The binder covers a surface of the target, a CENP-V/GFA domain-containing protein from Ascomycota, made up of several strands, the loops beside them and a short helical stretch. Nonpolar side chains are mixed there with polar and charged ones. The binder is a nanobody (VHH) of 118 residues. Every statement about binding is a prediction drawn from a modelled interface, so structures and outcomes alike are computed rather than measured.

Target sequence: MAKGSCMCGQIGYEYTGEPATTALCHCTDCQKWTGAAYTSNVVVPRTSFKVTKGSPKDYDAVGASGKINKHWFCGTCGSSLYTELEIMPDVTCVKSGGLDGGAANHDIKVEVG

Starting design: QWQLVESGGGLVQAGGSLRLSCTASGFTISDYFMGWYRQTAGNEREWVAFIYSDSFPSYADSVKGRFTISRDNAKNTVYLQMNSLKPEDTAVYYCATMDPFEGYDASWGQGTPVTVSS

Modelled complex:
């Protein structure tokens, strides 16, 4: 079990089991949304992930294909938490920087961007 | 230039099997999320399967237990093994490489048509 939260603590979440994969993303939307040079992601089955405290807000980005990428964040402190892609409906992409203990030591298996 | 070429489609009777192949050039498939979609006339493309890692494929409910996605990194090729085919599996099947994190844009092949007769 892994747990995470936003910076102010109003939103908490967790996932169970092993991730499907881990990935870095270098795309410009990741950069704009987080203010970082890339995002570090833990990709988990949606059935393994839940918000345990509070209610995040979303921003729907639309790709060139017309498919939605929902960006979930804390409406109070702005922390980027996780994304849900319409084109990958079986998984949640957790931004590993919000996990307890931070992003350290997640072996990266995929790098895109 | 990046290219995806699907092959292996055709006409098959219900209950039969087909294996689709998707060969990539211009990039290495193990660096990307790879998947299969399908499309019937007048409808949007429907997700079929993704391979997130060699140990973690994922499938739409309509194909679970019948379809298997796999890849051969040495051949830069993704496969979709389709068993126990049904007439409702009739579609054009597309291979895609995805940027799954931001505004995801897909690179698509030309598609390979599959027809399942009853």

Numbering is sequential along each chain and follows no antibody scheme. At the start, binder Phe33 in CDR1 and Phe50 and Tyr52 in CDR2 gather around target Met88, while framework Tyr37 and Trp47 meet the same target loop. In CDR3, binder Phe101 lies against target Ala23, Cys25, Asn41, Cys93 and Val112. Each variant is made from the running best, initially this design, and is compared with it.

Under Y104M, predicted binding to the target is essentially unaffected. In CDR3, binder Tyr104 rests against target Asn69 and Leu85, whereas methionine only grazes target Ser65. The ring's packing therefore appears to add little in this pose, and the starting design remains the running best.

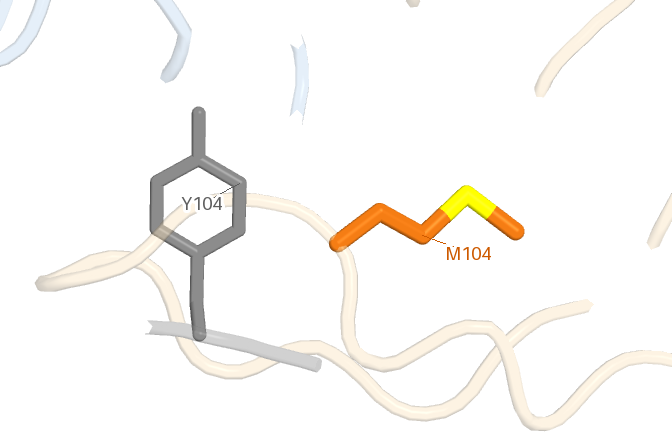
Y104M is shown with the old binder laid onto the new pose, the old side chain gray and the new one orange; target residues are blue in close-ups, but none is near enough to draw here. Each close-up shows one of several predicted models, with close polar atoms joined by dashes; the description keeps to bonds found in a majority of the models.

Once Y104R is made, the binder is expected to grip the target about as tightly as the running best does. Arginine gives up the same tyrosine contacts for a glancing one with target Ala64, and binder Phe50 leaves target Ile87. This again suggests that the ring is dispensable. The edit is not kept.

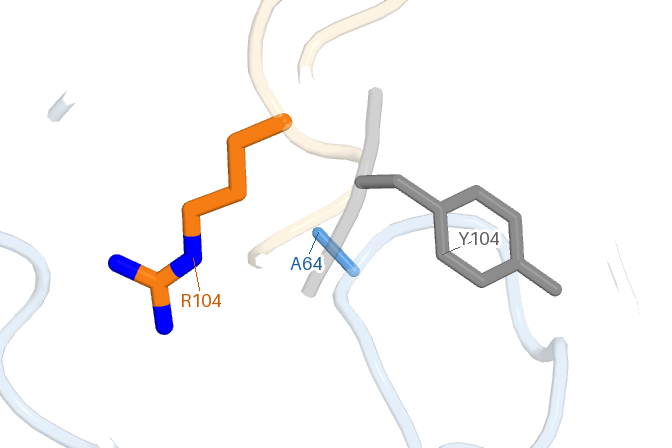
Y104R is shown beside target Ala64, with the old binder laid onto the new pose.

E102R seems to enhance predicted affinity. Binder Glu102 in CDR3 sits against target Cys27 and Asp29, placing two negative charges close together, while arginine just brushes Cys27. The pose shifts: binder Tyr104, Asp105 and Ala106 gain packing on target Asp29, Gly63 and Ile87, respectively, although binder Pro100 and Phe101 lose some of theirs. Relief of charge repulsion plausibly contributes, with no salt bridge appearing in its place. This variant becomes the running best.

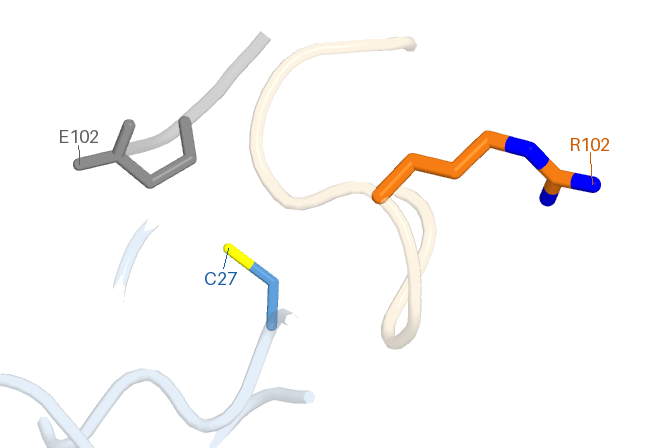
E102R is shown beside target Cys27, with the old binder laid onto the new pose.

Benchmarked against the running best, the variant with Y32R and S58T ranks about equally for predicted binding. In CDR1, binder Tyr32 packs against target Val112, whereas arginine only skims target Glu111. In CDR2, threonine preserves the serine's hydrogen bond to target Asp90 and, with its extra methyl group, also packs there. Contacts elsewhere are both gained and lost, and the pair is not carried forward.

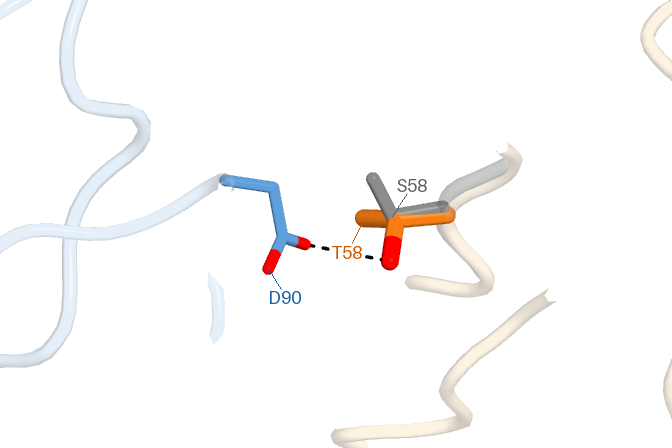
S58T is shown with target Asp90.

Under Y52F, modelled binding is worse. Binder Tyr52 lies against target Ala20, Met88, Asp90 and Val91 and hydrogen-bonds to Asp90. Phenylalanine, which lacks the hydroxyl, contacts target Thr21 and Met88 in a shifted pose, and binder Tyr37 loses its bond to the backbone of target Ile87. The hydroxyl may help hold this particular pose. Tyrosine stays.

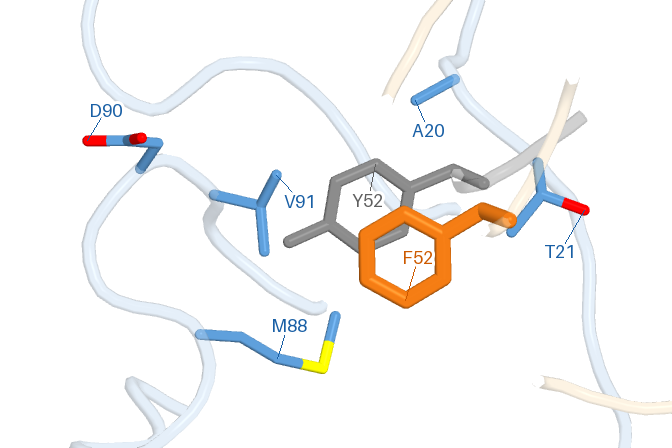
Y52F is shown among target Ala20, Thr21, Met88, Asp90 and Val91.

Once M98I and D105P are made, the binder is predicted to hold the target more loosely. In CDR3, isoleucine settles against target Met88, which methionine scarcely reaches. Proline meets target Ile87 but cannot reproduce the aspartate's hydrogen bonds to target Ser65 and the Ala64 backbone. The pose moves, and binder Tyr104 loses its bond to target Asp29. Lost polar contacts or a stiffer loop could be responsible, but neither edit is isolated, and both are set aside.

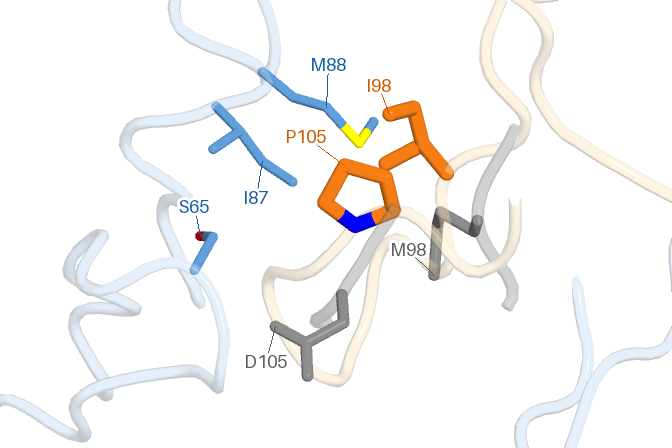
D105P and M98I are shown with target Ser65, Ile87 and Met88, the old binder laid onto the new pose.

Together, G103D and Y104K seem to diminish computed affinity. Binder Gly103 in CDR3 has only faint contacts, and aspartate adds hydrogen bonds to target Ser65 and the Ala64 backbone. Lysine, however, finds no lasting partner, whereas binder Tyr104 now bonds to target Asp29 and packs broadly nearby. The pose shifts, separating binder Phe33 and Tyr37 from target Met88 and Ile87. The new bonds apparently fail to offset these losses, and the running best stands.

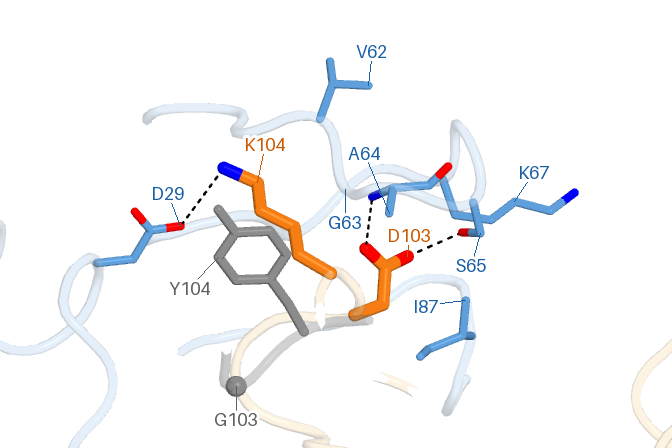
Y104K and G103D are shown with target Asp29, Val62 to Ser65, Lys67 and Ile87, the old binder laid onto the new pose.

Against the running best, the variant with D31S, S58T and M98I ranks higher for predicted binding. Binder Ser31 in CDR1, like the aspartate before it, hardly reaches the target. Binder Thr58 keeps the hydrogen bond to target Asp90 and adds packing, while binder Ile98 replaces methionine's marginal contacts with packing on target Ile87 and Met88. Branched side chains may fit this largely nonpolar loop more closely, although the gain cannot be assigned to one edit. All three are carried forward.

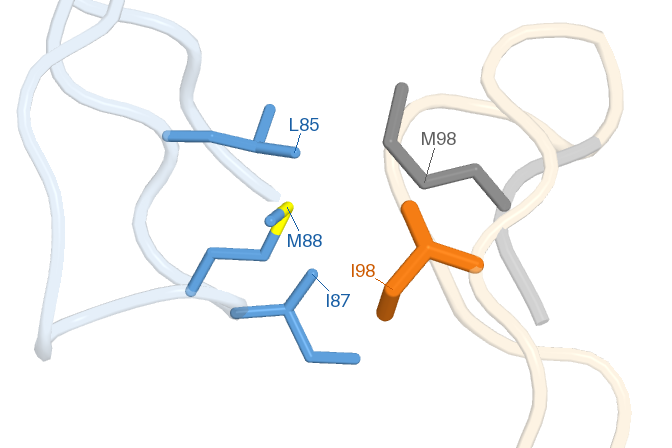
M98I is shown with target Leu85, Ile87 and Met88.

Under Y52F and R102Q, predicted binding is worse. Binder Phe52 retains broad nonpolar packing but again lacks the bond to target Asp90. Binder Gln102 packs against target Cys27 and hydrogen-bonds to Thr28 and the Ala64 backbone, where arginine only grazes target Ser65. As the pose shifts, binder Phe33 loses target Met88. The result agrees with Y52F alone, leaving glutamine's share uncertain, and neither edit is kept.

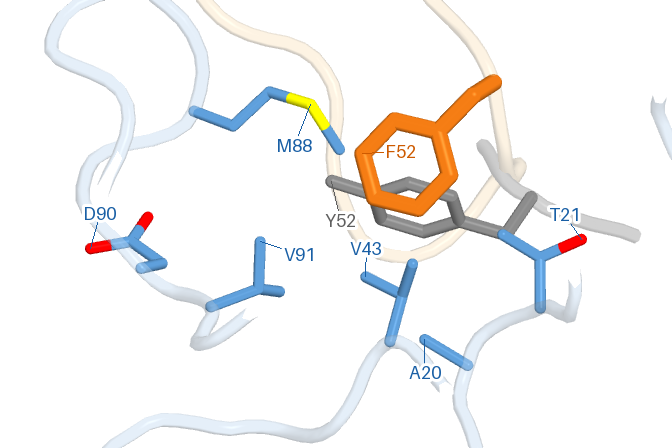
Y52F is shown among target Ala20, Thr21, Val43, Met88, Asp90 and Val91.

Once Y32R and D105V are made, the binder is expected to grip the target more tightly. Binder Tyr32 has no stable contact at this stage, and arginine lightly touches target Val110 to Val112. Valine trades the aspartate's packing on target Ser65 and Lys67 for slight contact with Ile87.

These local changes explain little, and the benefit may come from the accompanying shift in pose. Binder Ser31 now forms a backbone-to-backbone hydrogen bond with target Glu111, binder Phe33 reaches target Val112, and binder Ser53 bonds to the target Ala20 backbone. Framework Glu44 also escapes the like charge of target Glu86, though other framework contacts are lost. Both edits join the running best.

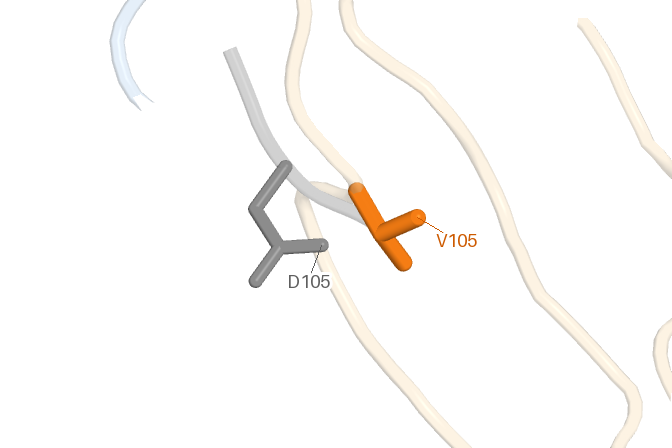
D105V is shown with the old binder laid onto the new pose and no target residue near enough to draw.

Y52I seems to leave predicted affinity intact. In the new pose, binder Tyr52 covers target Ala20, Thr21, Val43, Met88 and Val91 and no longer bonds to Asp90. Isoleucine keeps the contacts with Met88 and Val91, suggesting that nonpolar bulk is now sufficient, whereas the earlier pose also uses the hydroxyl. The running best retains tyrosine.

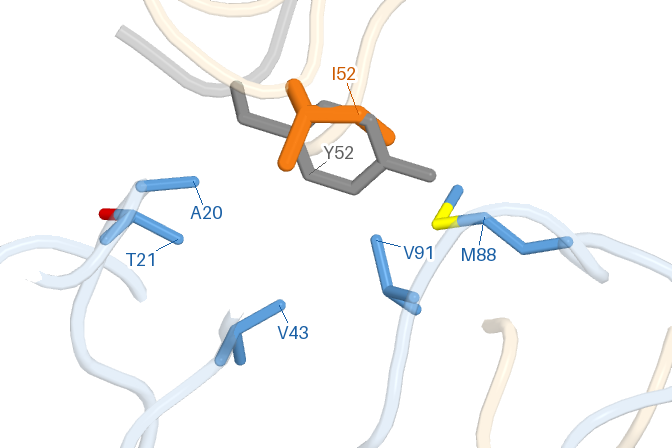
Y52I is shown among target Ala20, Thr21, Val43, Met88 and Val91.

Benchmarked against the running best, the variant with S31H and F101S ranks far lower for predicted binding. Binder Phe101 fills a site lined by target Cys25, Cys30, Asn41, Leu85, Cys93 and Val112, and its backbone bonds to target Asn69. Serine keeps only Cys25. Binder His31 exchanges the backbone bond with target Glu111 for a bond to the Lys109 backbone. Emptying the largely nonpolar site is probably costly, although the edits are not separated. Both are discarded.

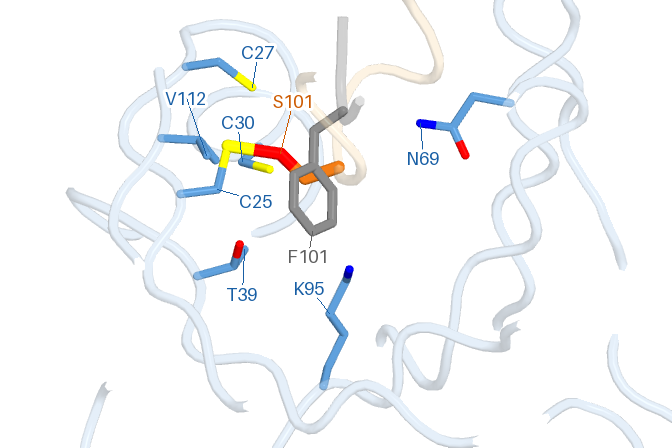
F101S is shown with target Cys25, Cys27, Cys30, Thr39, Asn69, Lys95 and Val112.

Under F33Y and R102K, computed binding is far worse. In the running best, binder Phe33 contacts target Thr21, Ala23, Met88, Val110 and Val112, while binder Arg102 lies against target Cys27 and bonds to Thr28 and the Ala64 backbone. The variant cannot be placed reliably on the target, so there are no new contacts to explain the result. A hydroxyl might suit that nonpolar patch poorly, or lysine might fail to replace arginine. Neither edit is kept.

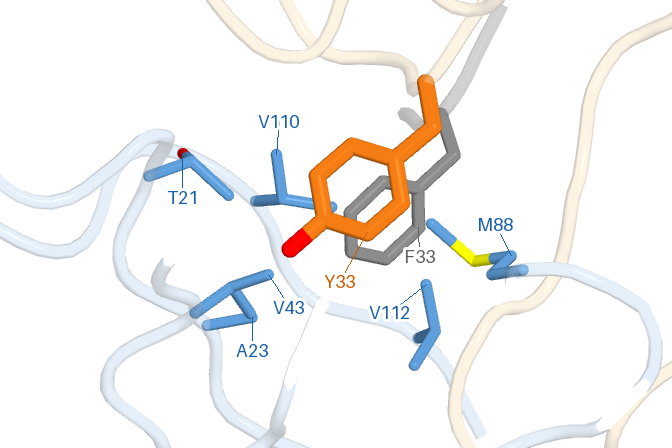
F33Y is shown with target Thr21, Ala23, Val43, Met88, Val110 and Val112.

Once R102T is made, the binder is predicted to grip the target far more loosely. Threonine still meets target Cys27 but loses the hydrogen bonds to Thr28 and Ala64. The effect extends to CDR1, where binder Ser31 loses target Glu111 and binder Phe33 loses target Ala23 and Val112. This single edit suggests that arginine does more than remove a negative charge, perhaps supporting a loop shape that a short, branched residue cannot. Arginine stays.

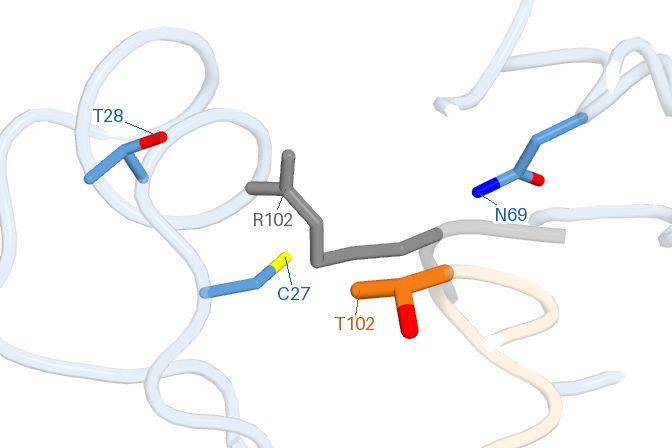
R102T is shown with target Cys27, Thr28 and Asn69.

S30E with R102L seems to diminish predicted affinity greatly. Binder position 30 in CDR1 stays at the fringe, near target Val110, with either side chain. Leucine loses arginine's packing and hydrogen bonds and merely skims target Gly63 and Ala64. This fits the outcome of R102T, although the added glutamate may also contribute. The running best is unchanged.

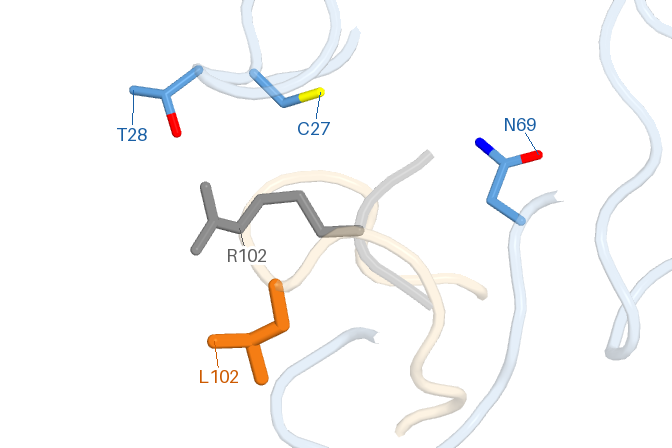
R102L is shown with target Cys27, Thr28 and Asn69.

Compared with the running best, the variant with P57L and Y104E ranks higher for modelled binding. Neither proline nor leucine at binder position 57 in CDR2 makes a persistent target contact. Glutamate replaces the tyrosine's packing on target Ala64 with faint contacts to Ala64, Ser65 and Ile87. The contacts do not explain the gain, and both edits are carried forward without individual credit.

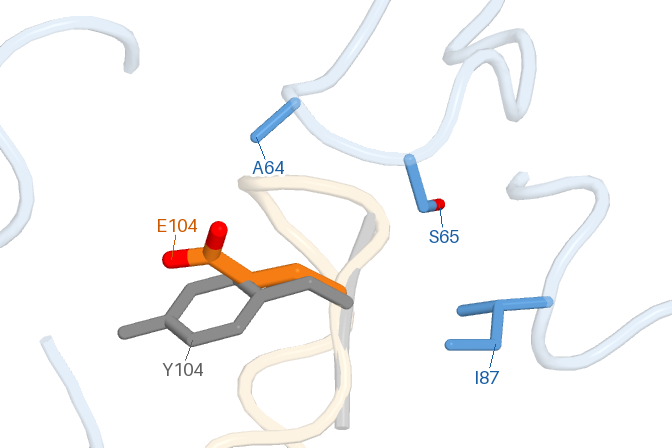
Y104E is shown with target Ala64, Ser65 and Ile87.

Under S31D, Y52N and G103D, predicted binding is far worse. All three replaced residues engage the target: binder Ser31 and Gly103 bond through their backbones to target Glu111 and Ser65, and binder Tyr52 covers target Ala20, Val43, Met88 and Val91. No dependable pose emerges for the variant. A small polar residue on that nonpolar patch and the loss of glycine's flexibility are possible causes that cannot be distinguished. None of the edits is kept.

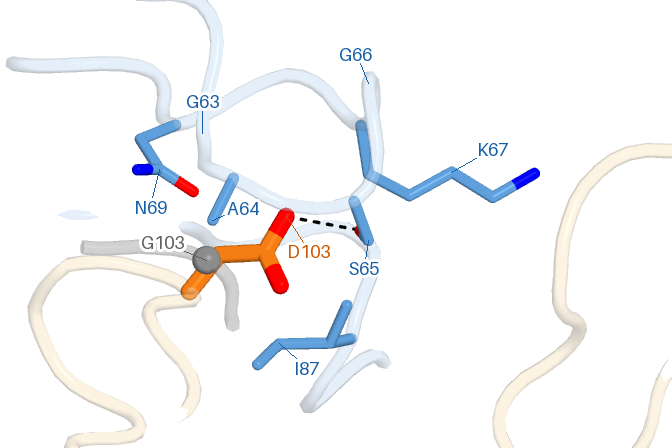
G103D is shown with target Gly63 to Lys67, Asn69 and Ile87.

Once R32Y is made, the binder is expected to hold the target far more loosely. The restored tyrosine packs against target Val112, which arginine only brushes, yet binder Ser31 loses its bond to target Glu111 and binder Phe33 loses target Ala23 and Val112. This reversal isolates the value of binder Arg32, which may act by letting its neighbours seat against the target. That value seems to depend on context, since Y32R paired with S58T is neutral in an earlier design. Arginine is retained.

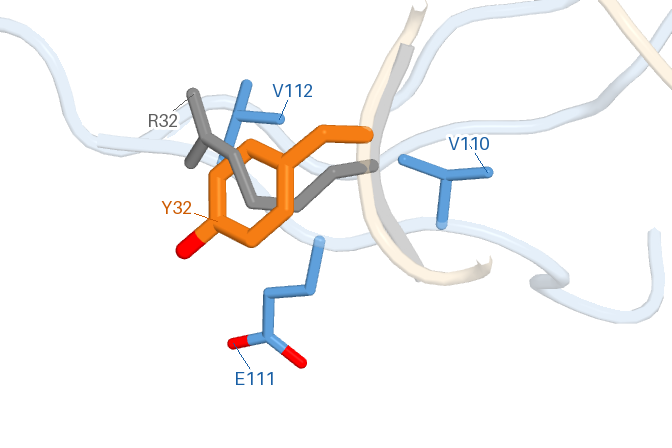
R32Y is shown with target Val110, Glu111 and Val112.

Y52V with R102H seems to diminish modelled affinity. Valine keeps the tyrosine's contacts with target Met88 and Val91 but loses Ala20 and Val43. Histidine preserves arginine's packing on target Cys27 and backbone bond with Ala64, and also meets Asp29. Elsewhere, binder Ile98 leaves target Met88 and binder Phe101 leaves target Cys30. Thinner nonpolar packing may account for the decline, with either edit responsible, and neither is adopted.

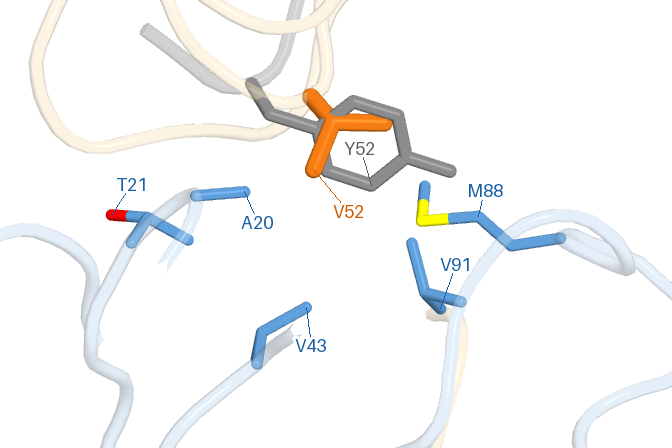
Y52V is shown among target Ala20, Thr21, Val43, Met88 and Val91.

The overall best design carries D31S, Y32R, P57L, S58T, M98I, E102R, Y104E and D105V. It ranks far above the start for predicted binding, and its interface is modelled with confidence.

Final design: QWQLVESGGGLVQAGGSLRLSCTASGFTISSRFMGWYRQTAGNEREWVAFIYSDSFLTYADSVKGRFTISRDNAKNTVYLQMNSLKPEDTAVYYCATIDPFRGEVASWGQGTPVTVSS

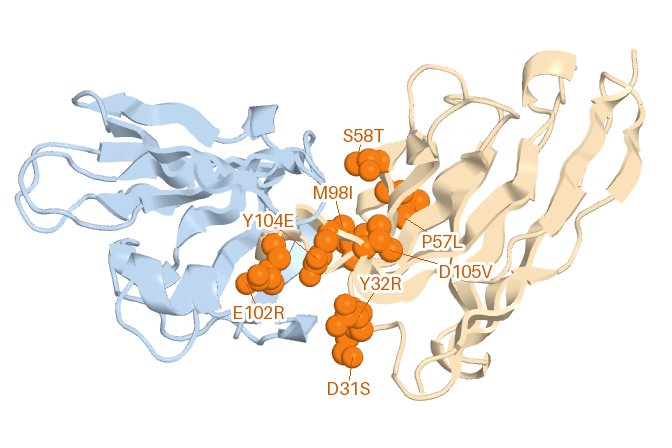
The final complex is shown with the target pale blue, the binder pale orange and the side chains that differ from the start as orange spheres.

The predictions favor a nonpolar core edged by hydrogen bonds to and from backbone groups. Binder Phe101 occupies the site around target Cys25, Cys93 and Val112, while binder Phe33, Tyr52, Ile98 and Pro100 surround target Met88, with binder Phe56 and Thr58 alongside at target Val91 and Asp90. Binder position 52 suits tyrosine or, in the later pose, isoleucine. At the edges, binder Ser31, Ser53, Arg102 and Gly103 bond to target Glu111, Ala20, Ala64 and Ser65, respectively. Single edits support arginine at binder positions 32 and 102, whereas position 104 needs no aromatic ring.

The predictions disfavor glutamate at binder position 102, beside target Asp29, as well as threonine there and a return to tyrosine at binder position 32. On the less certain evidence of combined edits, they also argue against shrinking binder Phe101, adding a hydroxyl to Phe33, placing a small polar residue at position 52 or replacing Gly103 with aspartate.